Client: The target is a carrier domain-containing protein from Thalassobaculum.

Target sequence: MSAERFETVCAVVAETLDVDRAEIDADTCSATLPLWDSLAHLMIINAVEKRFDIVLPRRDAYTVRNVGELAGLVDRQLATGA

Starting binder: SRRDEEEARFMVEQMTRLLYAFRRRMEEASGSPEARERLERLSRRIKSIARRDIRRLEEEGNEELARELKRVFREVFGQ

Backbone model:
Amino acid sequence: MSAERFETVCAVVAETLDVDRAEIDADTCSATLPLWDSLAHLMIINAVEKRFDIVLPRRDAYTVRNVGELAGLVDRQLATGA
Amino acid sequence: SRRDEEEARFMVEQMTRLLYAFRRRMEEASGSPEARERLERLSRRIKSIARRDIRRLEEEGNEELARELKRVFREVFGQ
């Protein structure tokens, strides 16, 4: 996974949550950032899908545990040509 | 396909749960101007996402699921 792609995912997450980019890293999740509740999770998935013009597997998207896993899911989806 | 229909059903179930959770948040709002403004911004974002999901269901031919999600959308946002 490229550093540019990971950075883009982090930027999308930060923008969606309306927090500073510096608050987001690979380990960021609902436990480390209380603003990331279930509704925020939905908005993050939608924002990522729009940014990359992809459709993530729904079950996988709703079950990622942190930003690192989300970026990995994006990378795998882009690799399959979806 | 059966996999695609299962994914569509899962999406509708998750969106339905989130729409009702949002309605409860609106009903429980303290009434502070700050809390109301935040809920309005969230409402606009959720509506946009739900409308996209409904459109996608219709484009896929999942008309029953689309009608189900439209019904929930109206219940939560259309009074």

Consultant: All structures and binding effects here are computed predictions, not measurements.

Client: The first variant is R56Q. In binder helix 2, R56 sits near the similarly charged target R58. Will the target be bound less tightly?

Consultant: No, about equally tightly, by prediction. Q56 cannot be placed reliably, and removing the possible repulsion brings no evident gain. The starting binder remains our template.

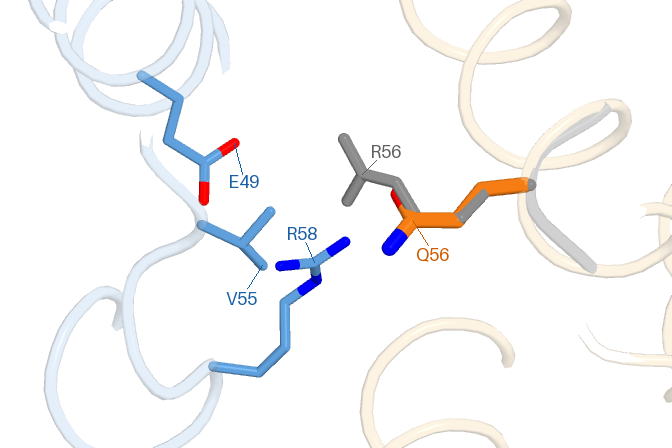
Binder R56Q overlaid on the earlier pose, with the old side chain gray, the new one orange, and target E49, V55 and R58 blue. Throughout, dashed lines are the polar contacts of just the one model drawn; the text counts only contacts that most of the models share.

Client: In helix 1, F10 rests against target R59 and Y62, M11 against target R58, and F22 against target L39. Good or bad for binding: F10W, M11K and F22M, plus R56Y?

Consultant: Bad, the predictions say, so the template stays. No dependable pose emerges. K11 might repel target R58, but no edit is isolated.

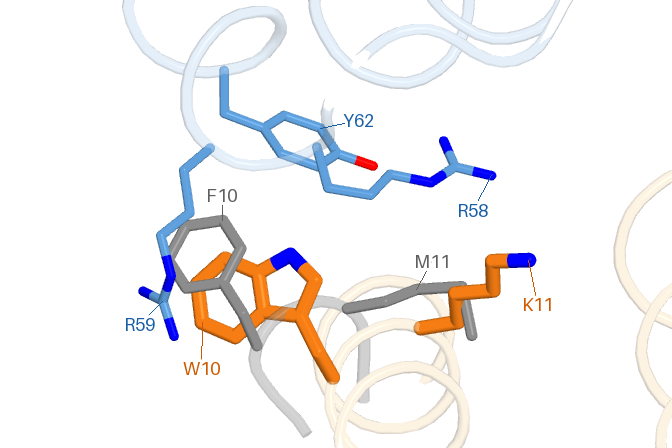
Binder F10W and M11K with target R58, R59 and Y62.

Client: Binder E7 grazes target R59, L18 lies against target S38, L39 and L42, and helix 2's S48 and E60 lack stable contacts. Do E7D, L18T, S48P and E60D leave affinity intact?

Consultant: Predicted affinity actually increases, and this becomes the template. D7 forms a salt bridge with target R59, T18 keeps only target L39, and P48 and D60 stay unengaged. The new charge pair may help, though the credit cannot be divided.

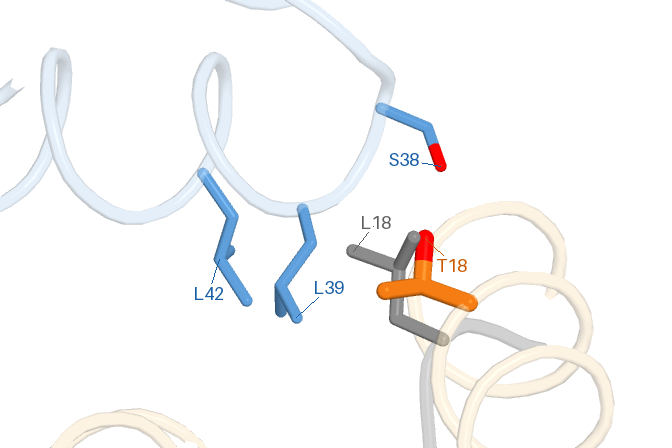
Binder L18T with target S38, L39 and L42.

Client: Binder R25 and R52 form salt bridges with target D37 and E49 respectively, with R52 also near target R58. What do R25Q and R52V do to affinity?

Consultant: Nothing meaningful; modelled affinity holds steady, and neither is kept. Q25 just brushes target D37 and L39, while V52 loses contact. Perhaps those bridges add little because water competes for their charges.

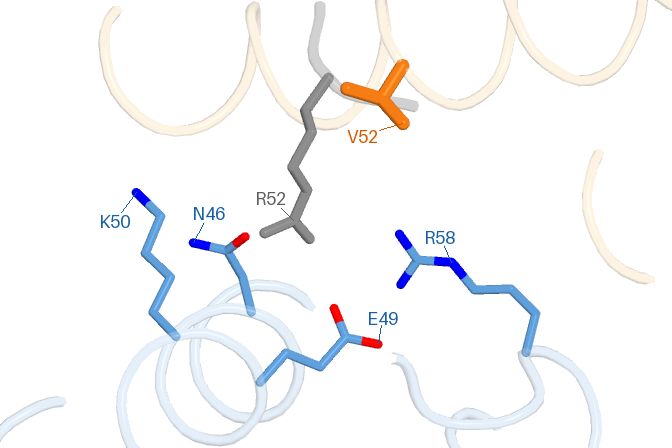
Binder R52V with target N46, E49, K50 and R58.

Client: D53, in helix 2, makes a salt bridge to target R58. Would the D53I variant be a stronger or weaker candidate?

Consultant: Far weaker, by prediction, with no reliable pose, so it is dropped. Isoleucine cannot pair with arginine, and this template may depend on that pairing.

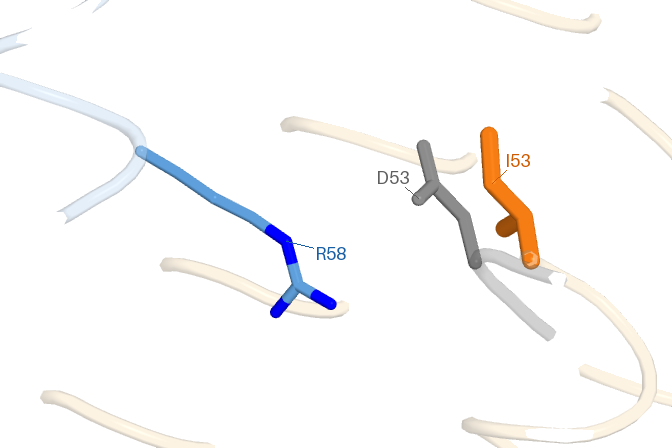
Binder D53I with target R58.

Client: Binder M11 leans on target R58, and F22 now only skims target L39. Will binding be looser after M11A and F22N?

Consultant: No, it is computed to be about as tight, and the template stands. A11 still meets target R58, while N22 disengages. Target L42 trades binder I49 for T18 and I46, and binder R52 gains a hydrogen bond to target N46, so rearrangement may compensate.

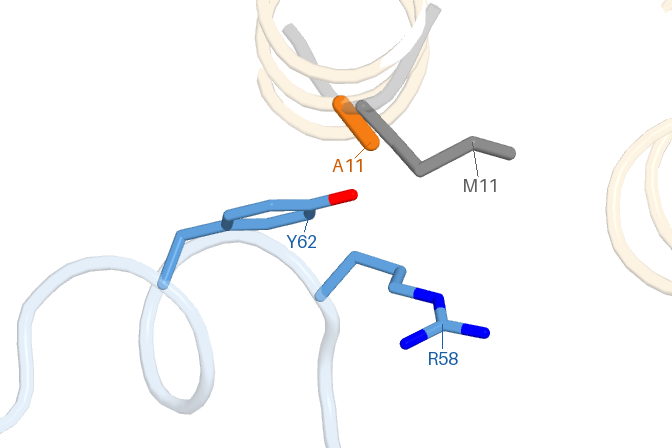
Binder M11A with target R58 and Y62.

Client: In helix 2, R45 contacts target M43, and I49 contacts target L42 and N46. Are R45F and I49W good or bad for binding?

Consultant: Very bad, as modelled, and both are discarded. The pose is uncertain, but two bulky rings could crowd the target helix.

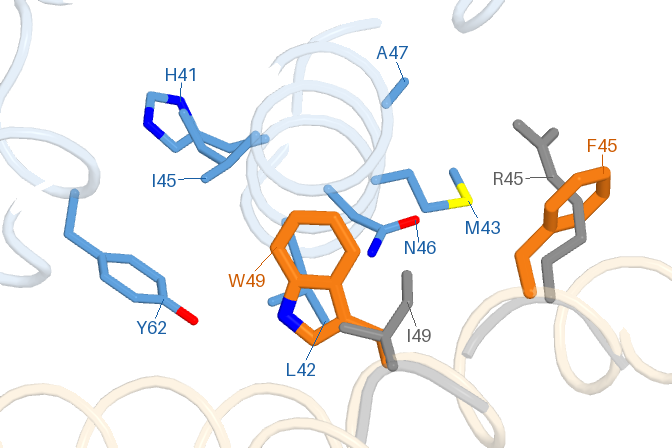
Binder I49W and R45F overlaid on the earlier pose, with target H41, L42, M43, I45, N46, A47 and Y62.

Client: Binder E28 and S43 have no lasting target contacts, while D53 pairs with target R58. Does affinity survive E28A, S43R and D53I?

Consultant: No, predicted affinity drops sharply, and the template is unchanged. The binding mode is unresolved. D53I alone does similar damage, making it the likeliest cause.

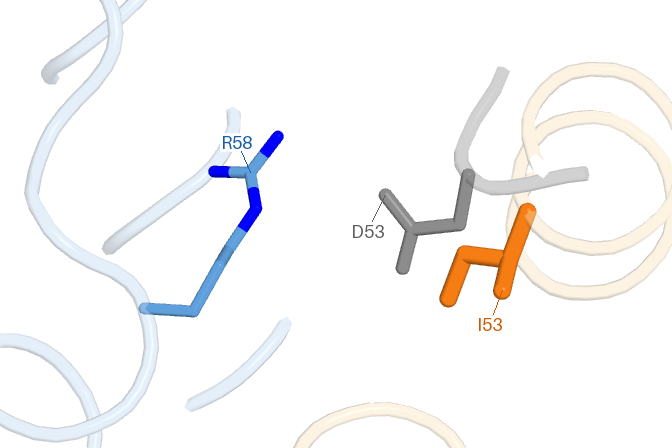
Binder D53I beside target R58.

Client: Binder F10 touches target R59, Y62 and T63. Binder R45 and I49 cover target L42, M43 and N46, and R52 pairs with target E49. What do F10W, R45S, I49E and R52P do to affinity?

Consultant: They lower it greatly in the predictions, leaving no trustworthy pose, and none is kept. Burying a charge at binder position 49 or kinking helix 2 with proline could each contribute.

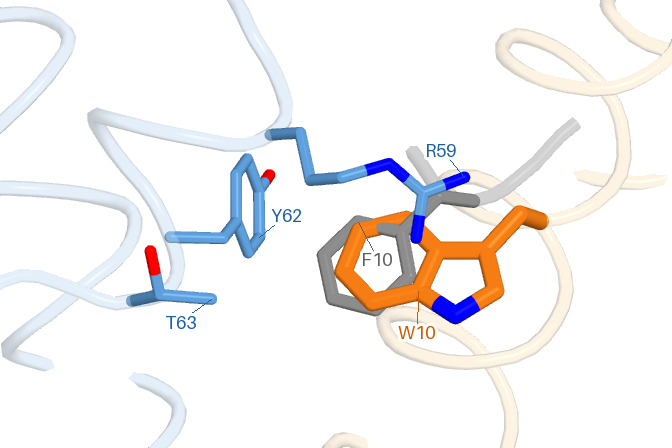
Binder F10W with target R59, Y62 and T63.

Client: I46 in helix 2 sits against target L39, and the binder's loop residue N62 has no regular partner. Would I46V with N62F make a stronger or weaker candidate?

Consultant: Much stronger, the modelling suggests, and this is the new template. V46 retains target L39, and F62 lightly touches target R58. Binder T18 and R52 gain hydrogen bonds to target S38 and N46 respectively. Target R58 is no longer close to binder R52's like charge, but also loses its bridge to binder D53. The interface may settle more favorably, through either edit or both.

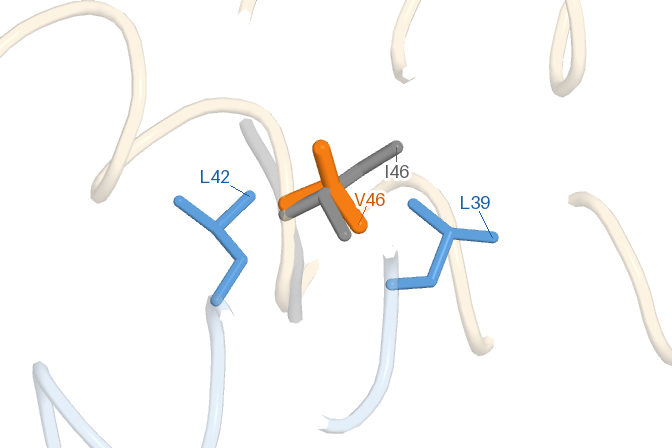
Binder I46V with target L39 and L42.

Client: Binder Q14 lies on target Y62, P48 has no stable contact, and D60 now bridges to target R58. Will the target be held less tightly after Q14K, P48A and D60E?

Consultant: No, expected binding is about equal, so the template stays. K14 still lies on target Y62, plausibly through its hydrocarbon stem. A48 and E60 are unengaged, and binder T18 stops packing against target S38, without evident net cost.

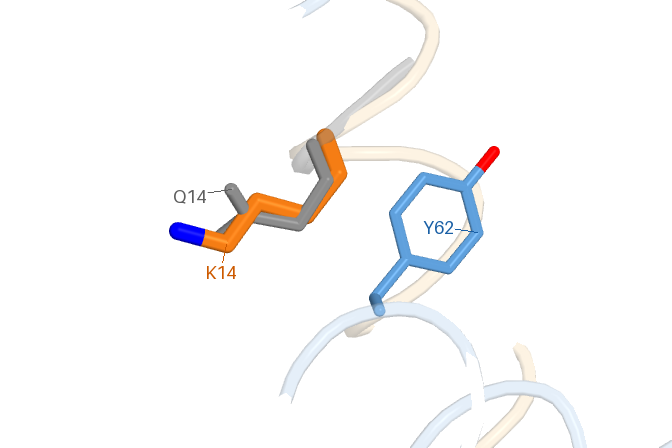
Binder Q14K with target Y62.

Client: Binder R45 now grazes target T16 and M43, and F73 in helix 3 makes no sustained contact. Good or bad: R45K with F73Y?

Consultant: Very bad for predicted binding, so both are rejected. K45 nestles against target M43, and Y73 stays uninvolved. Binder M11 loses target Y62, T18 loses packing against target S38, and R56 loses a bridge to target E49. Target R58 again pairs with binder D53 and nears binder R52. Either edit might be shifting the helices.

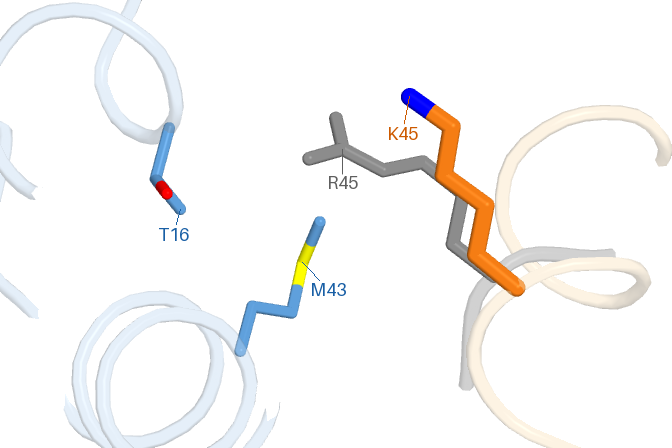
Binder R45K with target T16 and M43.

Client: Binder I49 fits against target L42, M43 and N46, while D53 only brushes target L42 and Y62. Do I49S and D53I leave affinity intact?

Consultant: No, computed affinity falls steeply, without a clear pose, and neither carries forward. Since D53 has no bridge to lose here, I suspect the loss of I49's hydrophobic bulk.

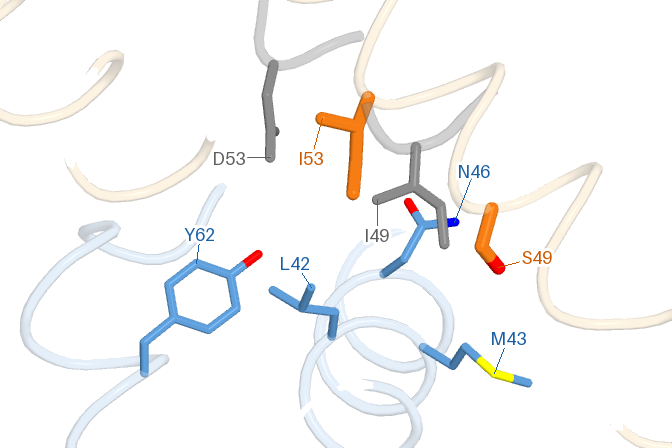
Binder I49S and D53I with target L42, M43, N46 and Y62.

Client: Binder F10 covers target R59, Y62 and T63, and L57 in helix 2 skims target R58. What do F10H and L57E do to affinity?

Consultant: They lower predicted affinity substantially, so the template holds. The new contacts are uncertain. Smaller, more polar histidine may cover that patch poorly, though L57E could also be responsible.

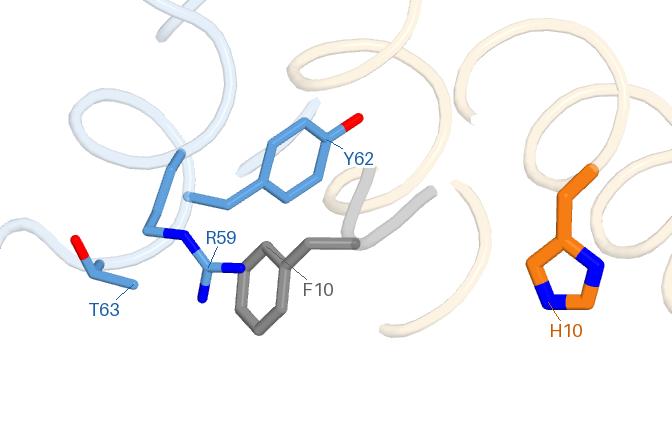
Binder F10H overlaid on the earlier pose, with target R59, Y62 and T63.

Client: M15 in helix 1 presses on target L42. Is the M15V variant a stronger or weaker candidate?

Consultant: Far stronger, by prediction, and it becomes the template. V15 touches the same leucine, so the contacts don't explain the gain. Compact valine may fit better, or give up less freedom on binding than flexible methionine.

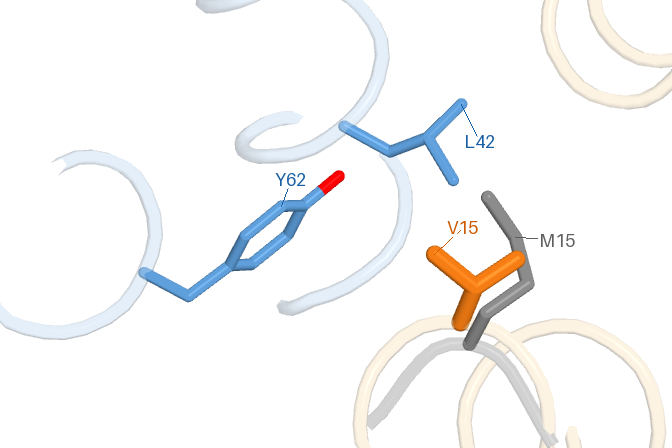
Binder M15V with target L42 and Y62.

Client: Binder R23 and D53 currently lack steady partners, while R56 bridges to target E49 and touches target V55. Will binding be less tight after R23K, D53I and R56L?

Consultant: No, it is modelled as tighter, and all three enter the template. K23 stays uninvolved, I53 grazes target L42 and Y62, L56 rests on target V55, and binder F62 settles against target R58. Leucine plausibly suits that nonpolar valine. D53I may be tolerated because its salt bridge is already gone, but it is not shown to help by itself.

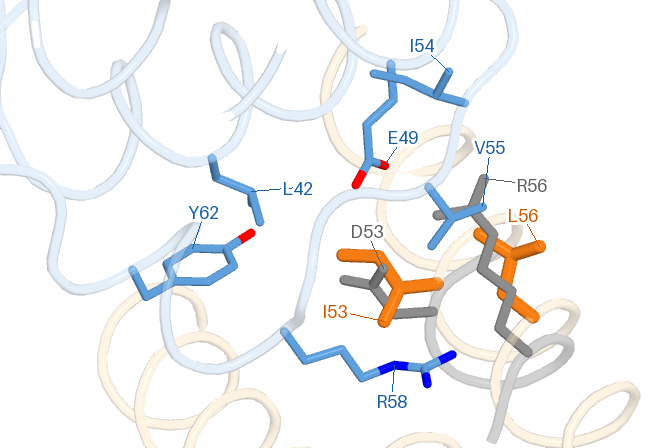
Binder R56L and D53I with target L42, E49, I54, V55, R58 and Y62.

Client: E6 in helix 1 scarcely reaches target R59. Is E6Q good or bad for binding?

Consultant: Neither, in the predictions, and it is not adopted. Q6 is just as peripheral, so charge there probably matters little.

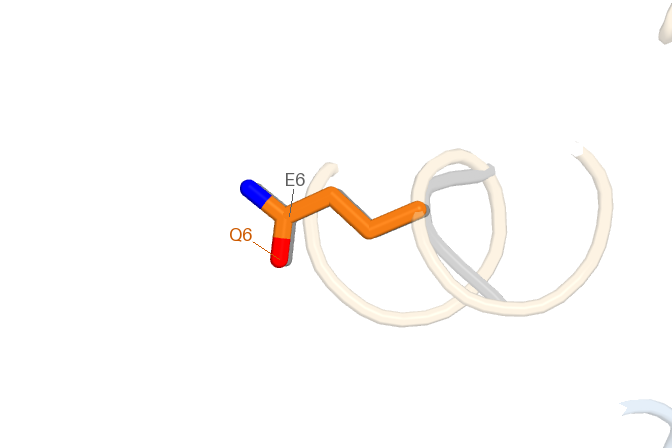
Binder E6Q, with no target residue near enough to draw.

Client: The binder's loop residue F62 lies against target R58. Does F62Y leave affinity intact?

Consultant: Yes, expected affinity is intact, and the template keeps F62. The tyrosine touches target R58 only lightly, suggesting that close packing there is not essential.

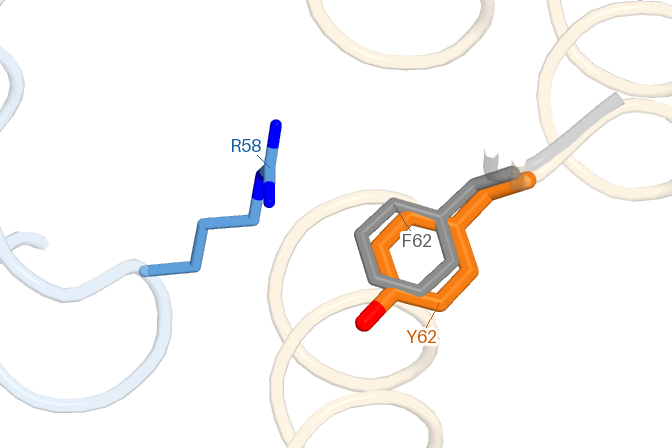
Binder F62Y with target R58.

Client: Which design is best overall?

Consultant: The one carrying E7D, M15V, L18T, R23K, I46V, S48P, D53I, R56L, E60D and N62F. It is predicted to bind far better than the start, with a confidently modelled interface.

Final binder: SRRDEEDARFMVEQVTRTLYAFKRRMEEASGSPEARERLERLSRRVKPIARRIIRLLEEDGFEELARELKRVFREVFGQ

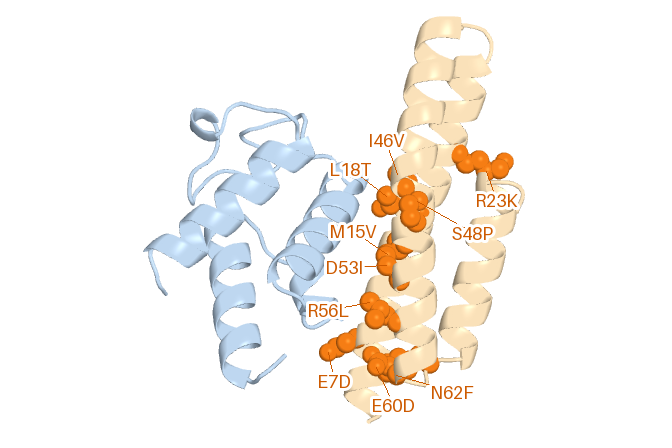
The whole final complex, with the target pale blue, the binder pale orange, and side chains changed from the start as orange spheres.

Client: What does this target want from a binder?

Consultant: The predictions favor modestly sized nonpolar side chains over target L39, L42 and M43, supplied by binder V15, L42, V46 and I49. Valine at 15 has the clearest individual support. Alongside, they favor binder F10's ring against target R59 and T63, a small hydrogen-bonding T18 at target S38, and nonpolar L56 on target V55, although that evidence comes from combined edits. Binder M11 and Q14 cover target Y62 and seem more permissive.

Binder D7 and D60 offer acids to target R59 and R58, while binder R25 and R52 meet target D37 and E49, though several of these bridges appear dispensable. The predictions disfavor the combinations that replace binder F10 or R45, or put a bulky, charged or small polar residue at 49. They also argue against removing binder D53's charge while it pairs with target R58.